# Side-chain swaps in a nanobody designed against a bacterial VOC domain-containing protein

The starting design was a nanobody (VHH) of 121 residues, modelled against a bacterial VOC domain-containing protein.

Target sequence: MKLWNYAVKVADLEDASAFYVRTLNAEPRIKGTVLGCDYRLLRLGDTRIFLFTRAPYEDLLGEDLPLGFLHVVFEVEDFDARVAALKREGATFFMEPQEIEAEFGRRRIAFFVAPGGVRTEIMEIIEDSGLA

Starting nanobody: QVQLQESGGGLVQAGGSLRLSCAASRSIDNIHLINWYRQPPGMQRELVATIFRDGRTYYADSVKGRFTISRDRARNTVYLQMNSLKPEDTGVYYCNAIEVNKAAKRFLYYWGQGTQVTVSS

Predicted structure:
Amino acid sequence: MKLWNYAVKVADLEDASAFYVRTLNAEPRIKGTVLGCDYRLLRLGDTRIFLFTRAPYEDLLGEDLPLGFLHVVFEVEDFDARVAALKREGATFFMEPQEIEAEFGRRRIAFFVAPGGVRTEIMEIIEDSGLA
Amino acid sequence: QVQLQESGGGLVQAGGSLRLSCAASRSIDNIHLINWYRQPPGMQRELVATIFRDGRTYYADSVKGRFTISRDRARNTVYLQMNSLKPEDTGVYYCNAIEVNKAAKRFLYYWGQGTQVTVSS
């Protein structure tokens, strides 16, 4: 299990990207779209940050979330077993397992709410573009 | 449960125009977005254009100013008008629809079978 990235909702993708590049030596990796949402992926040390102006689950839920922290993402090795274990522990999933495709490749993802109201994604990489 | 059928592909000279159609088997009023992708020979599929339910559009940099995505709700059809075609635009063009399924808490993907576009120099 690996902390792969976190995600932040920002007002402007280019302004926010430039901030991280200038102040924290972030490396821009991808400009793309996923589930109809524009994103910027940057490497930040040993992890990554996804910048969004609207997260995909906002459209799924019909919500408009405030700017700021969105969610954390964990890469897992046995996705189905992890989902089952989380459900046995009573985790509430707000996006059920599904495949997605974007410039980073193909993944299977799911979202649940961790203690403290923390939006949490687990994912497995099906095909890696190598761009991230 | 949306079937998509592309049409309008063919052979065209460089500088020419084509209009692709993506006909849906049911109303597209509630489809979250519809994409056009293309797959050049020997390459991976790439996003070309998107039209959202609210009418916003997106274009890949390689086609901006030459391609226009539009829709006709009465005909349940999305169009890709392709102008100033280049040999690099050659490939199989696929229509893709993404539907929000709130009950299942996921997005549903639907794909057409593709239509060939060949641009000769």

All structures and binding outcomes described here were computed, and none was measured experimentally. Numbering runs sequentially along each chain and follows no antibody scheme.

The nanobody sat on the target mainly through CDR3. Its Phe107 lay among the target's Leu35, Pro56, Leu60, Met95 and Gln98, flanked by Val100 on Leu60 and Tyr109 on Leu35, while Lys105 ran alongside target residues 93 to 96. From CDR1, His32 hydrogen-bonded to the target's Asp59. From CDR2, Phe52 and Tyr58 rested on its Gly36 and Thr33, and framework Arg45 formed a salt bridge with its Glu101.

In each round, a script made one or two swaps in the template, the best nanobody so far.

## Round 1: R106V

With R106V, predicted binding fell below that of the starting template. Arg106 in CDR3 had rested against the target's Gln98, and the valine variant could not be placed with confidence. A short, branched side chain may have lacked the reach to cover that glutamine.

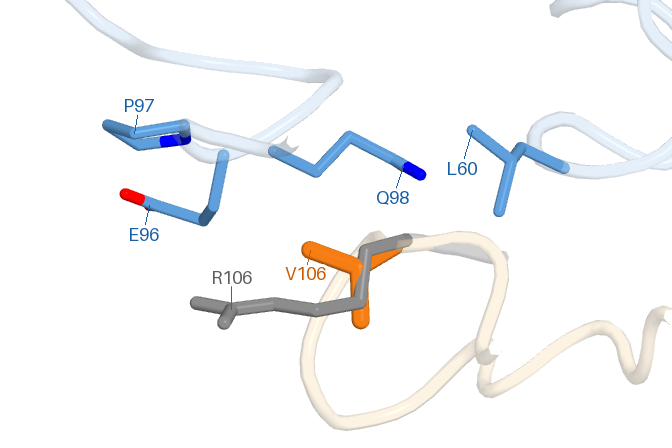
R106V near the target's Glu96, Pro97 and Gln98, with the old side chain in gray, the new one in orange and target residues in blue. Only one of the repeated predictions is pictured each time, with dashes for its possible hydrogen bonds; the text goes by what most predictions agree on, which may be fewer bonds.

## Round 2: F107Y

Predicted affinity after F107Y was reduced. Tyrosine kept contact with the target's Leu35, Leu60 and Met95, and its hydroxyl hydrogen-bonded to the backbone of Pro56. However, the ring no longer lay closely against Pro56 or Gln98, suggesting that the new bond did not repay the poorer fit.

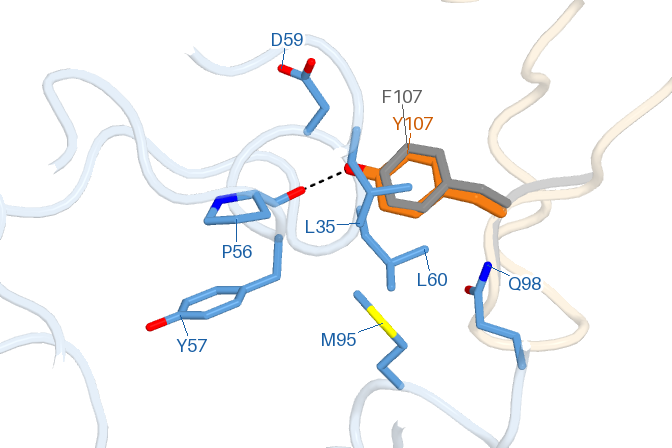
F107Y among the target's Leu35, Pro56, Leu60, Met95 and Gln98.

## Round 3: H32Y and F107D

The model indicated that H32Y with F107D greatly weakened the interface, and it gave no reliable pose. One swap replaced the partner of the target's Asp59, and the other put a carboxylate at a largely nonpolar site. Burying charge is costly, although the two effects could not be separated.

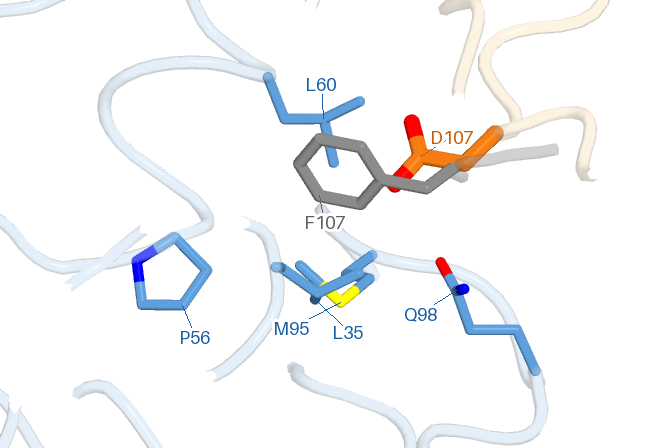
F107D, laid onto the earlier pose, near the target's Leu35, Leu60 and Met95.

## Round 4: K105L

K105L was tried next, and expected affinity worsened sharply. Lys105 had touched the target's Phe94 and Glu96, hydrogen-bonded to the backbone of Phe93, and paired backbone to backbone with Glu96. Leucine has no side-chain donor, but with the variant's placement uncertain, the cause of the decline was unclear.

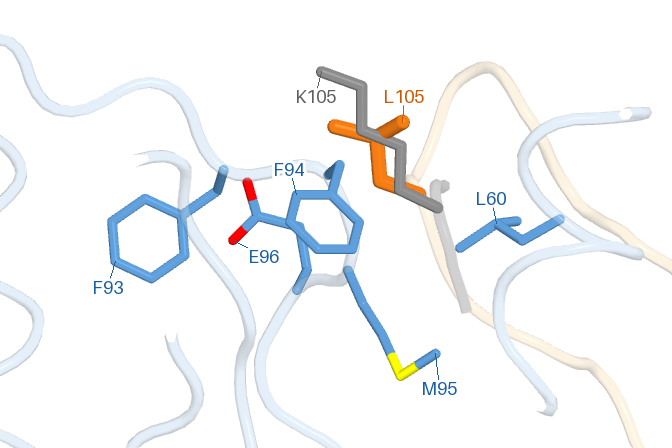
K105L beside the target's Phe93, Phe94 and Glu96.

## Round 5: K102M

According to the model, binding moved downward after K102M. Lys102 in CDR3 had only grazed the target's Asp59, Leu60 and Gly62, and the variant had no dependable pose. Such faint contacts explained little, though a positive charge near Asp59 may have helped.

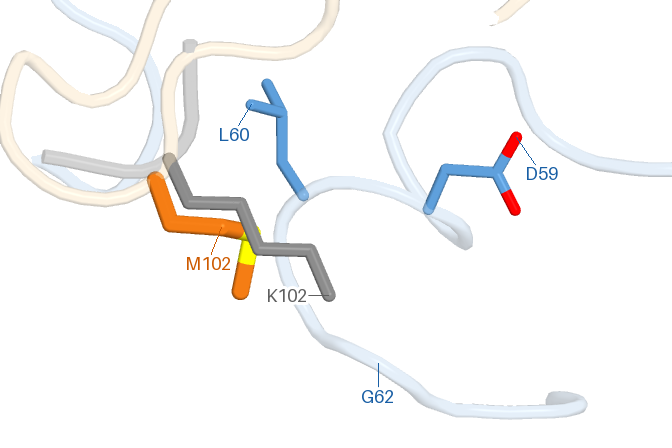
K102M near the target's Asp59, Leu60 and Gly62.

## Round 6: Y58L and F107W

Computed affinity after Y58L with F107W was much reduced, and no convincing complex emerged. The pair removed the ring resting on the target's Thr33 and enlarged the one between Leu35, Leu60 and Met95. Tryptophan may have been too bulky, but it was not tested alone.

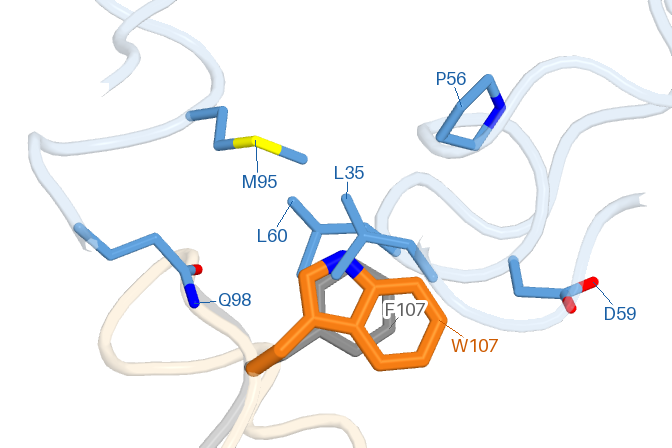
F107W among the target's Leu35, Pro56, Leu60 and Met95.

## Round 7: F107Q

F107Q was predicted to weaken the interface severely, leaving the binding mode unresolved. As a lone swap, it pointed directly to the importance of Phe107. A flexible polar amide was probably a poor substitute for a flat ring against the target's leucines and methionine.

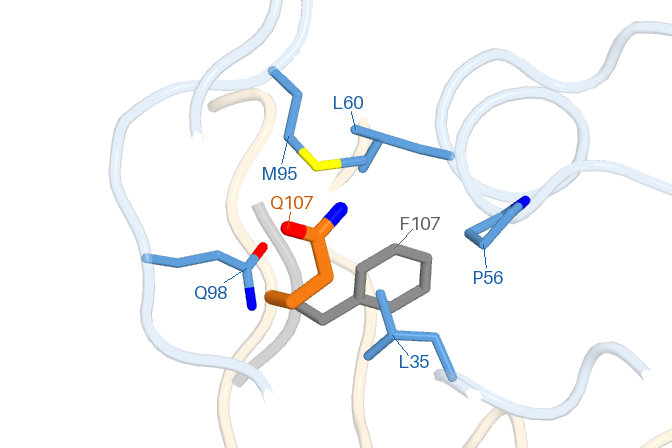
F107Q, superposed on the earlier pose, near the target's Leu35, Leu60 and Met95.

## Round 8: Y58S

When Y58S was introduced, predicted affinity improved, and the variant became the template. Tyr58 had leaned on the target's Thr33, whereas serine made no persistent contact. The lost contact did not explain the gain, though it suggested that a ring was unnecessary at this CDR2 position.

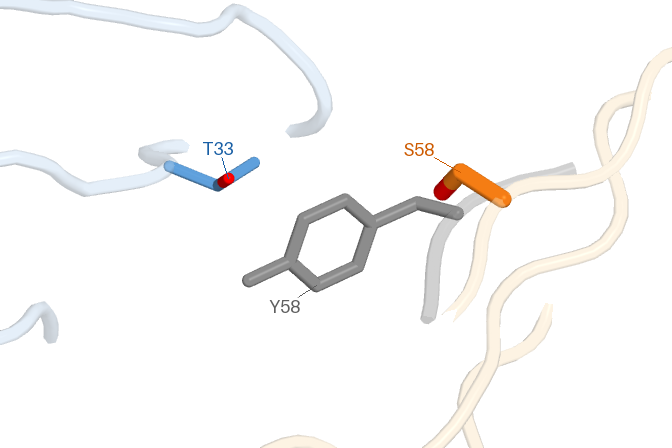
Y58S near the target's Thr33.

## Round 9: L33A and F107Y

Relative to the new template, modelled binding declined after L33A with F107Y. Leu33 in CDR1 had brushed the target's Leu35 and Gly36, and alanine brushed only Gly36. Tyr107 again traded close packing for a hydrogen bond to the Pro56 backbone. Elsewhere, the nanobody's His32 gained a hydrogen bond to the Leu35 backbone and its Val100 reached Asp59, but these additions evidently did not compensate.

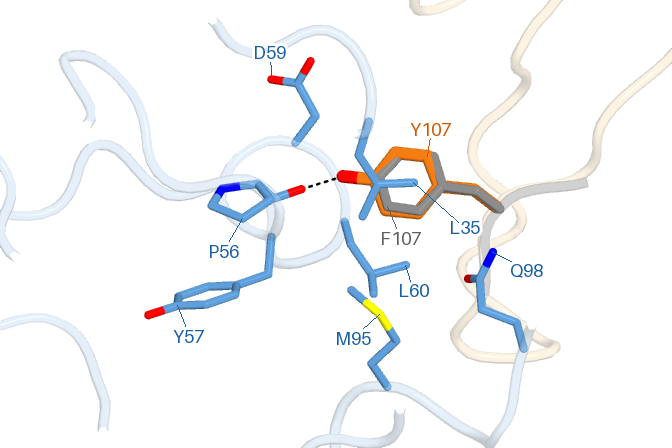
F107Y with the target's Leu35, Pro56, Leu60, Met95 and Gln98.

## Round 10: F107P

Expected affinity after F107P was far lower, with no trustworthy pose. Proline removed the aromatic ring, restricted the loop and lacked an amide hydrogen. It may therefore have disturbed both the nonpolar packing and the backbone hydrogen bond to the target's Gln98.

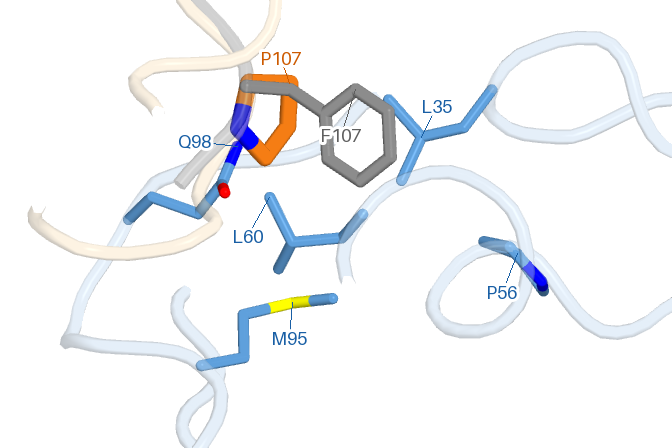
F107P, laid onto the earlier pose, near the target's Leu35, Met95 and Gln98.

## Round 11: H32R and K105W

The model suggested that H32R with K105W weakened the interface greatly, and it could not settle on a placement. Arginine might in principle have paired with the target's Asp59, as histidine had, while tryptophan brought considerable bulk beside Phe94 and Glu96. Either swap could have been responsible.

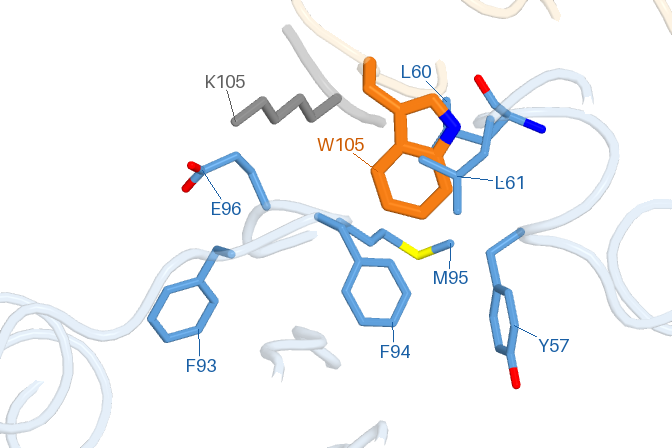
K105W, superposed on the earlier pose, near the target's Phe93, Phe94 and Glu96.

## Round 12: A104R and F107E

A104R and F107E were made together, and computed affinity worsened markedly, with no reliable pose. Ala104 had lain at the edge of contact with the target's Glu96. Any attraction arginine offered there was plausibly outweighed by a charge replacing the Phe107 ring, though neither swap was isolated.

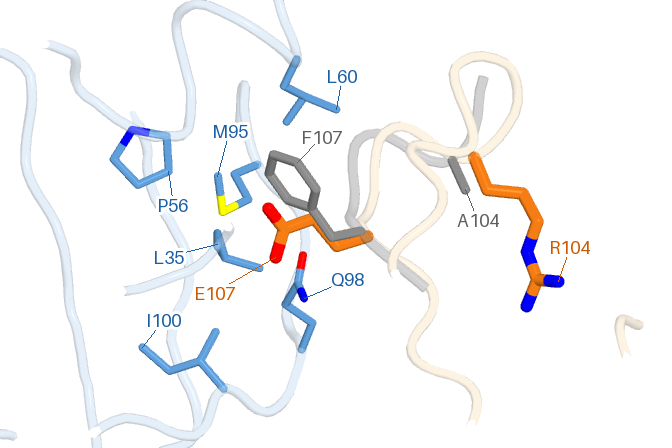
F107E and A104R, laid onto the earlier pose, with the target's Leu35, Leu60, Met95 and Gln98.

## Round 13: K105I and Y109R

In the model, binding moved steeply downward after K105I with Y109R, and the pose was uncertain. Isoleucine branches close to the backbone, which here had paired with the target's Glu96, and arginine put a charge where tyrosine had covered Leu35. Either change may have fitted poorly.

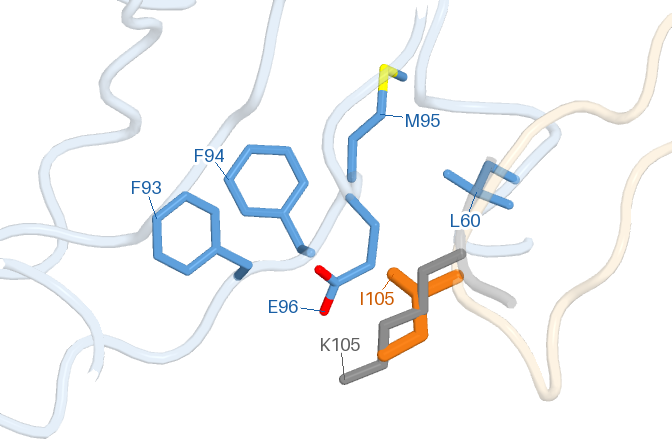
K105I beside the target's Phe93, Phe94 and Glu96.

## Round 14: K105L and Y109F

Predicted affinity after K105L with Y109F was improved, and both swaps entered the template. Leu105 kept the contact with the target's Phe94 and the backbone pairing with Glu96, but lost the hydrogen bond to Phe93 and the packing against Glu96. Phe109 covered Leu35 as tyrosine had, without the hydroxyl.

K105L alone had fared badly in round 4, so its effect appeared to depend on context. Both Ser58 and Phe109 were now present, and the contacts did not reveal which mattered.

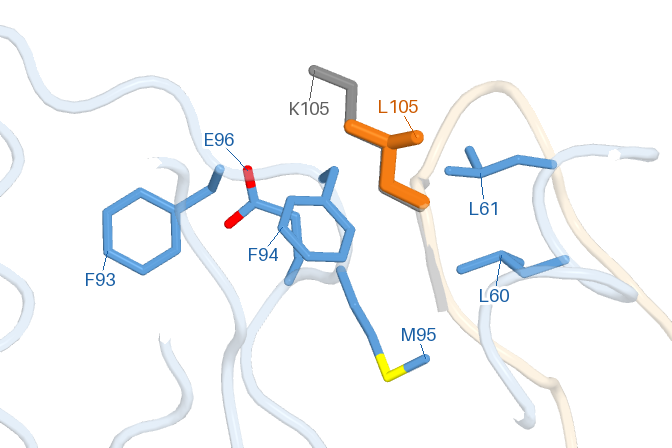
K105L with the target's Leu60, Phe93, Phe94 and Glu96.

## Round 15: V100L

V100L strengthened the modelled interface and was carried forward. Both valine and leucine lay against the target's Leu60, a helix residue that also bordered the nanobody's Phe107. The extra carbon probably allowed fuller nonpolar contact with the same partner.

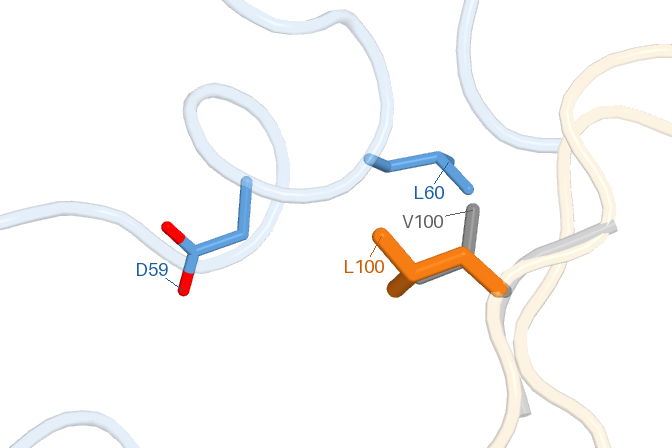
V100L near the target's Asp59 and Leu60.

## Round 16: L33F and F107N

When L33F and F107N were combined, expected affinity worsened greatly, and no credible pose was found. Position 33 gained bulk near the target's Leu35 and Gly36, while position 107 exchanged its ring for a small amide. The result resembled that of F107Q, although L33F may have contributed.

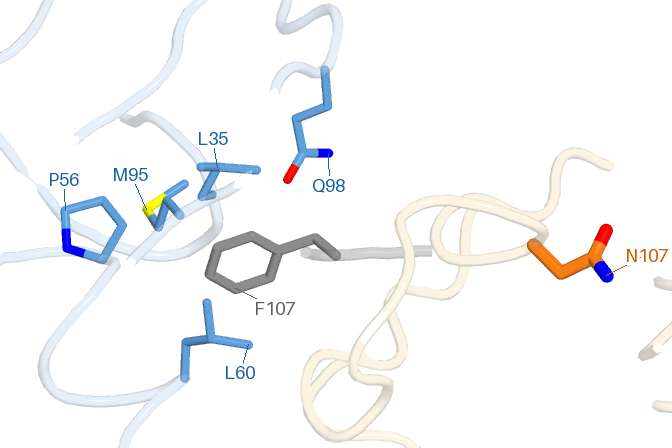
F107N, superposed on the earlier pose, near the target's Leu35, Leu60 and Met95.

## Round 17: L100I and F109L

Computed binding moved upward after L100I with F109L, giving a new template. Ile100 touched the target's Asp59 as well as Leu60, whereas Leu109 only skimmed Leu35 and Gln98. The nanobody's His32 also lost its hydrogen bond to Asp59. Broader coverage of the helix may have outweighed these losses, but neither swap could be credited alone.

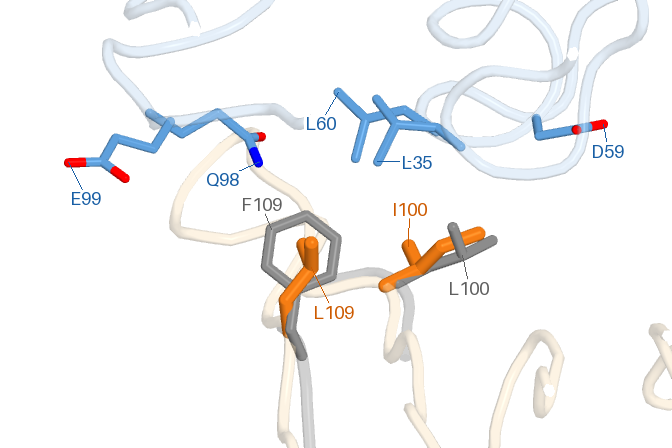
L100I and F109L with the target's Leu35, Asp59, Leu60 and Gln98.

## Round 18: F52L

Predicted affinity after F52L was reduced, and the template was retained. Phe52 had lain against the target's Gly36, which leucine scarcely reached, and the nanobody's Leu47 lost its contact with Thr33. Glycine leaves the backbone exposed, and a flat ring probably covered it better than a branched chain.

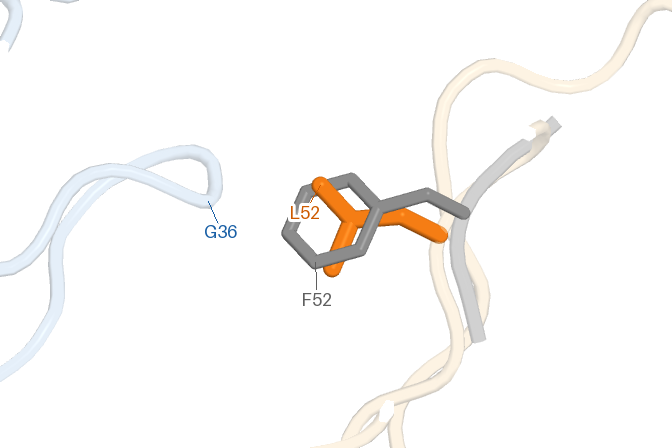
F52L near the target's Gly36.

## The final design

The best design came from round 17 and differed from the start by Y58S, V100I, K105L and Y109L. It was predicted to bind far better than the start, with a confidently modelled interface.

Final nanobody: QVQLQESGGGLVQAGGSLRLSCAASRSIDNIHLINWYRQPPGMQRELVATIFRDGRTSYADSVKGRFTISRDRARNTVYLQMNSLKPEDTGVYYCNAIEINKAALRFLLYWGQGTQVTVSS

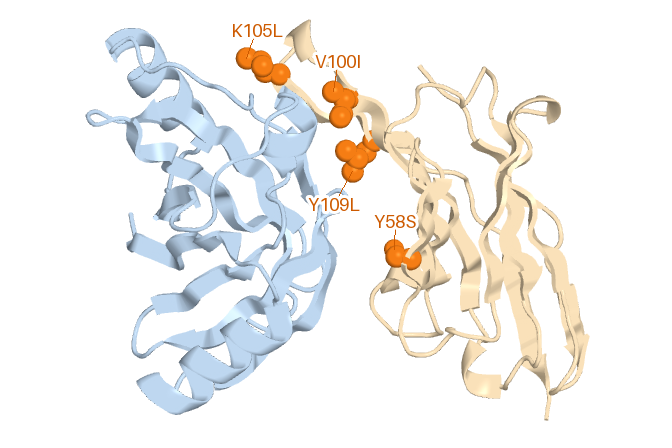
The final complex, with the target in pale blue, the nanobody in pale orange and the side chains that differ from the start as orange spheres.

## What the target asked of a binder

The predictions favored phenylalanine at nanobody position 107, set among the target's Leu35, Pro56, Leu60 and Met95, with a backbone hydrogen bond to Gln98. Every design that replaced it fared worse, with tyrosine the least damaging substitute.

Around this anchor, they favored nonpolar side chains: Ile98 on the target's Leu35, isoleucine or leucine at 100 on Leu60, and Phe52 over Gly36. Position 105 paired its backbone with Glu96 and accepted lysine or, in the later context, leucine. Position 109 accommodated phenylalanine or leucine, and serine was preferred to tyrosine at 58.

The final model also placed the nanobody's His32 on Asp59, Leu47 on Thr33 and Gln44 in a hydrogen bond with the Ala102 backbone. Salt bridges ran from its Arg45 to Glu101 and from its Asp61 to Lys31. None of these contacts was tested by a lone swap.

The predictions argued against replacing Lys102 with methionine, Arg106 with valine or Phe52 with leucine, and most strongly against charged residues, amides or proline at position 107.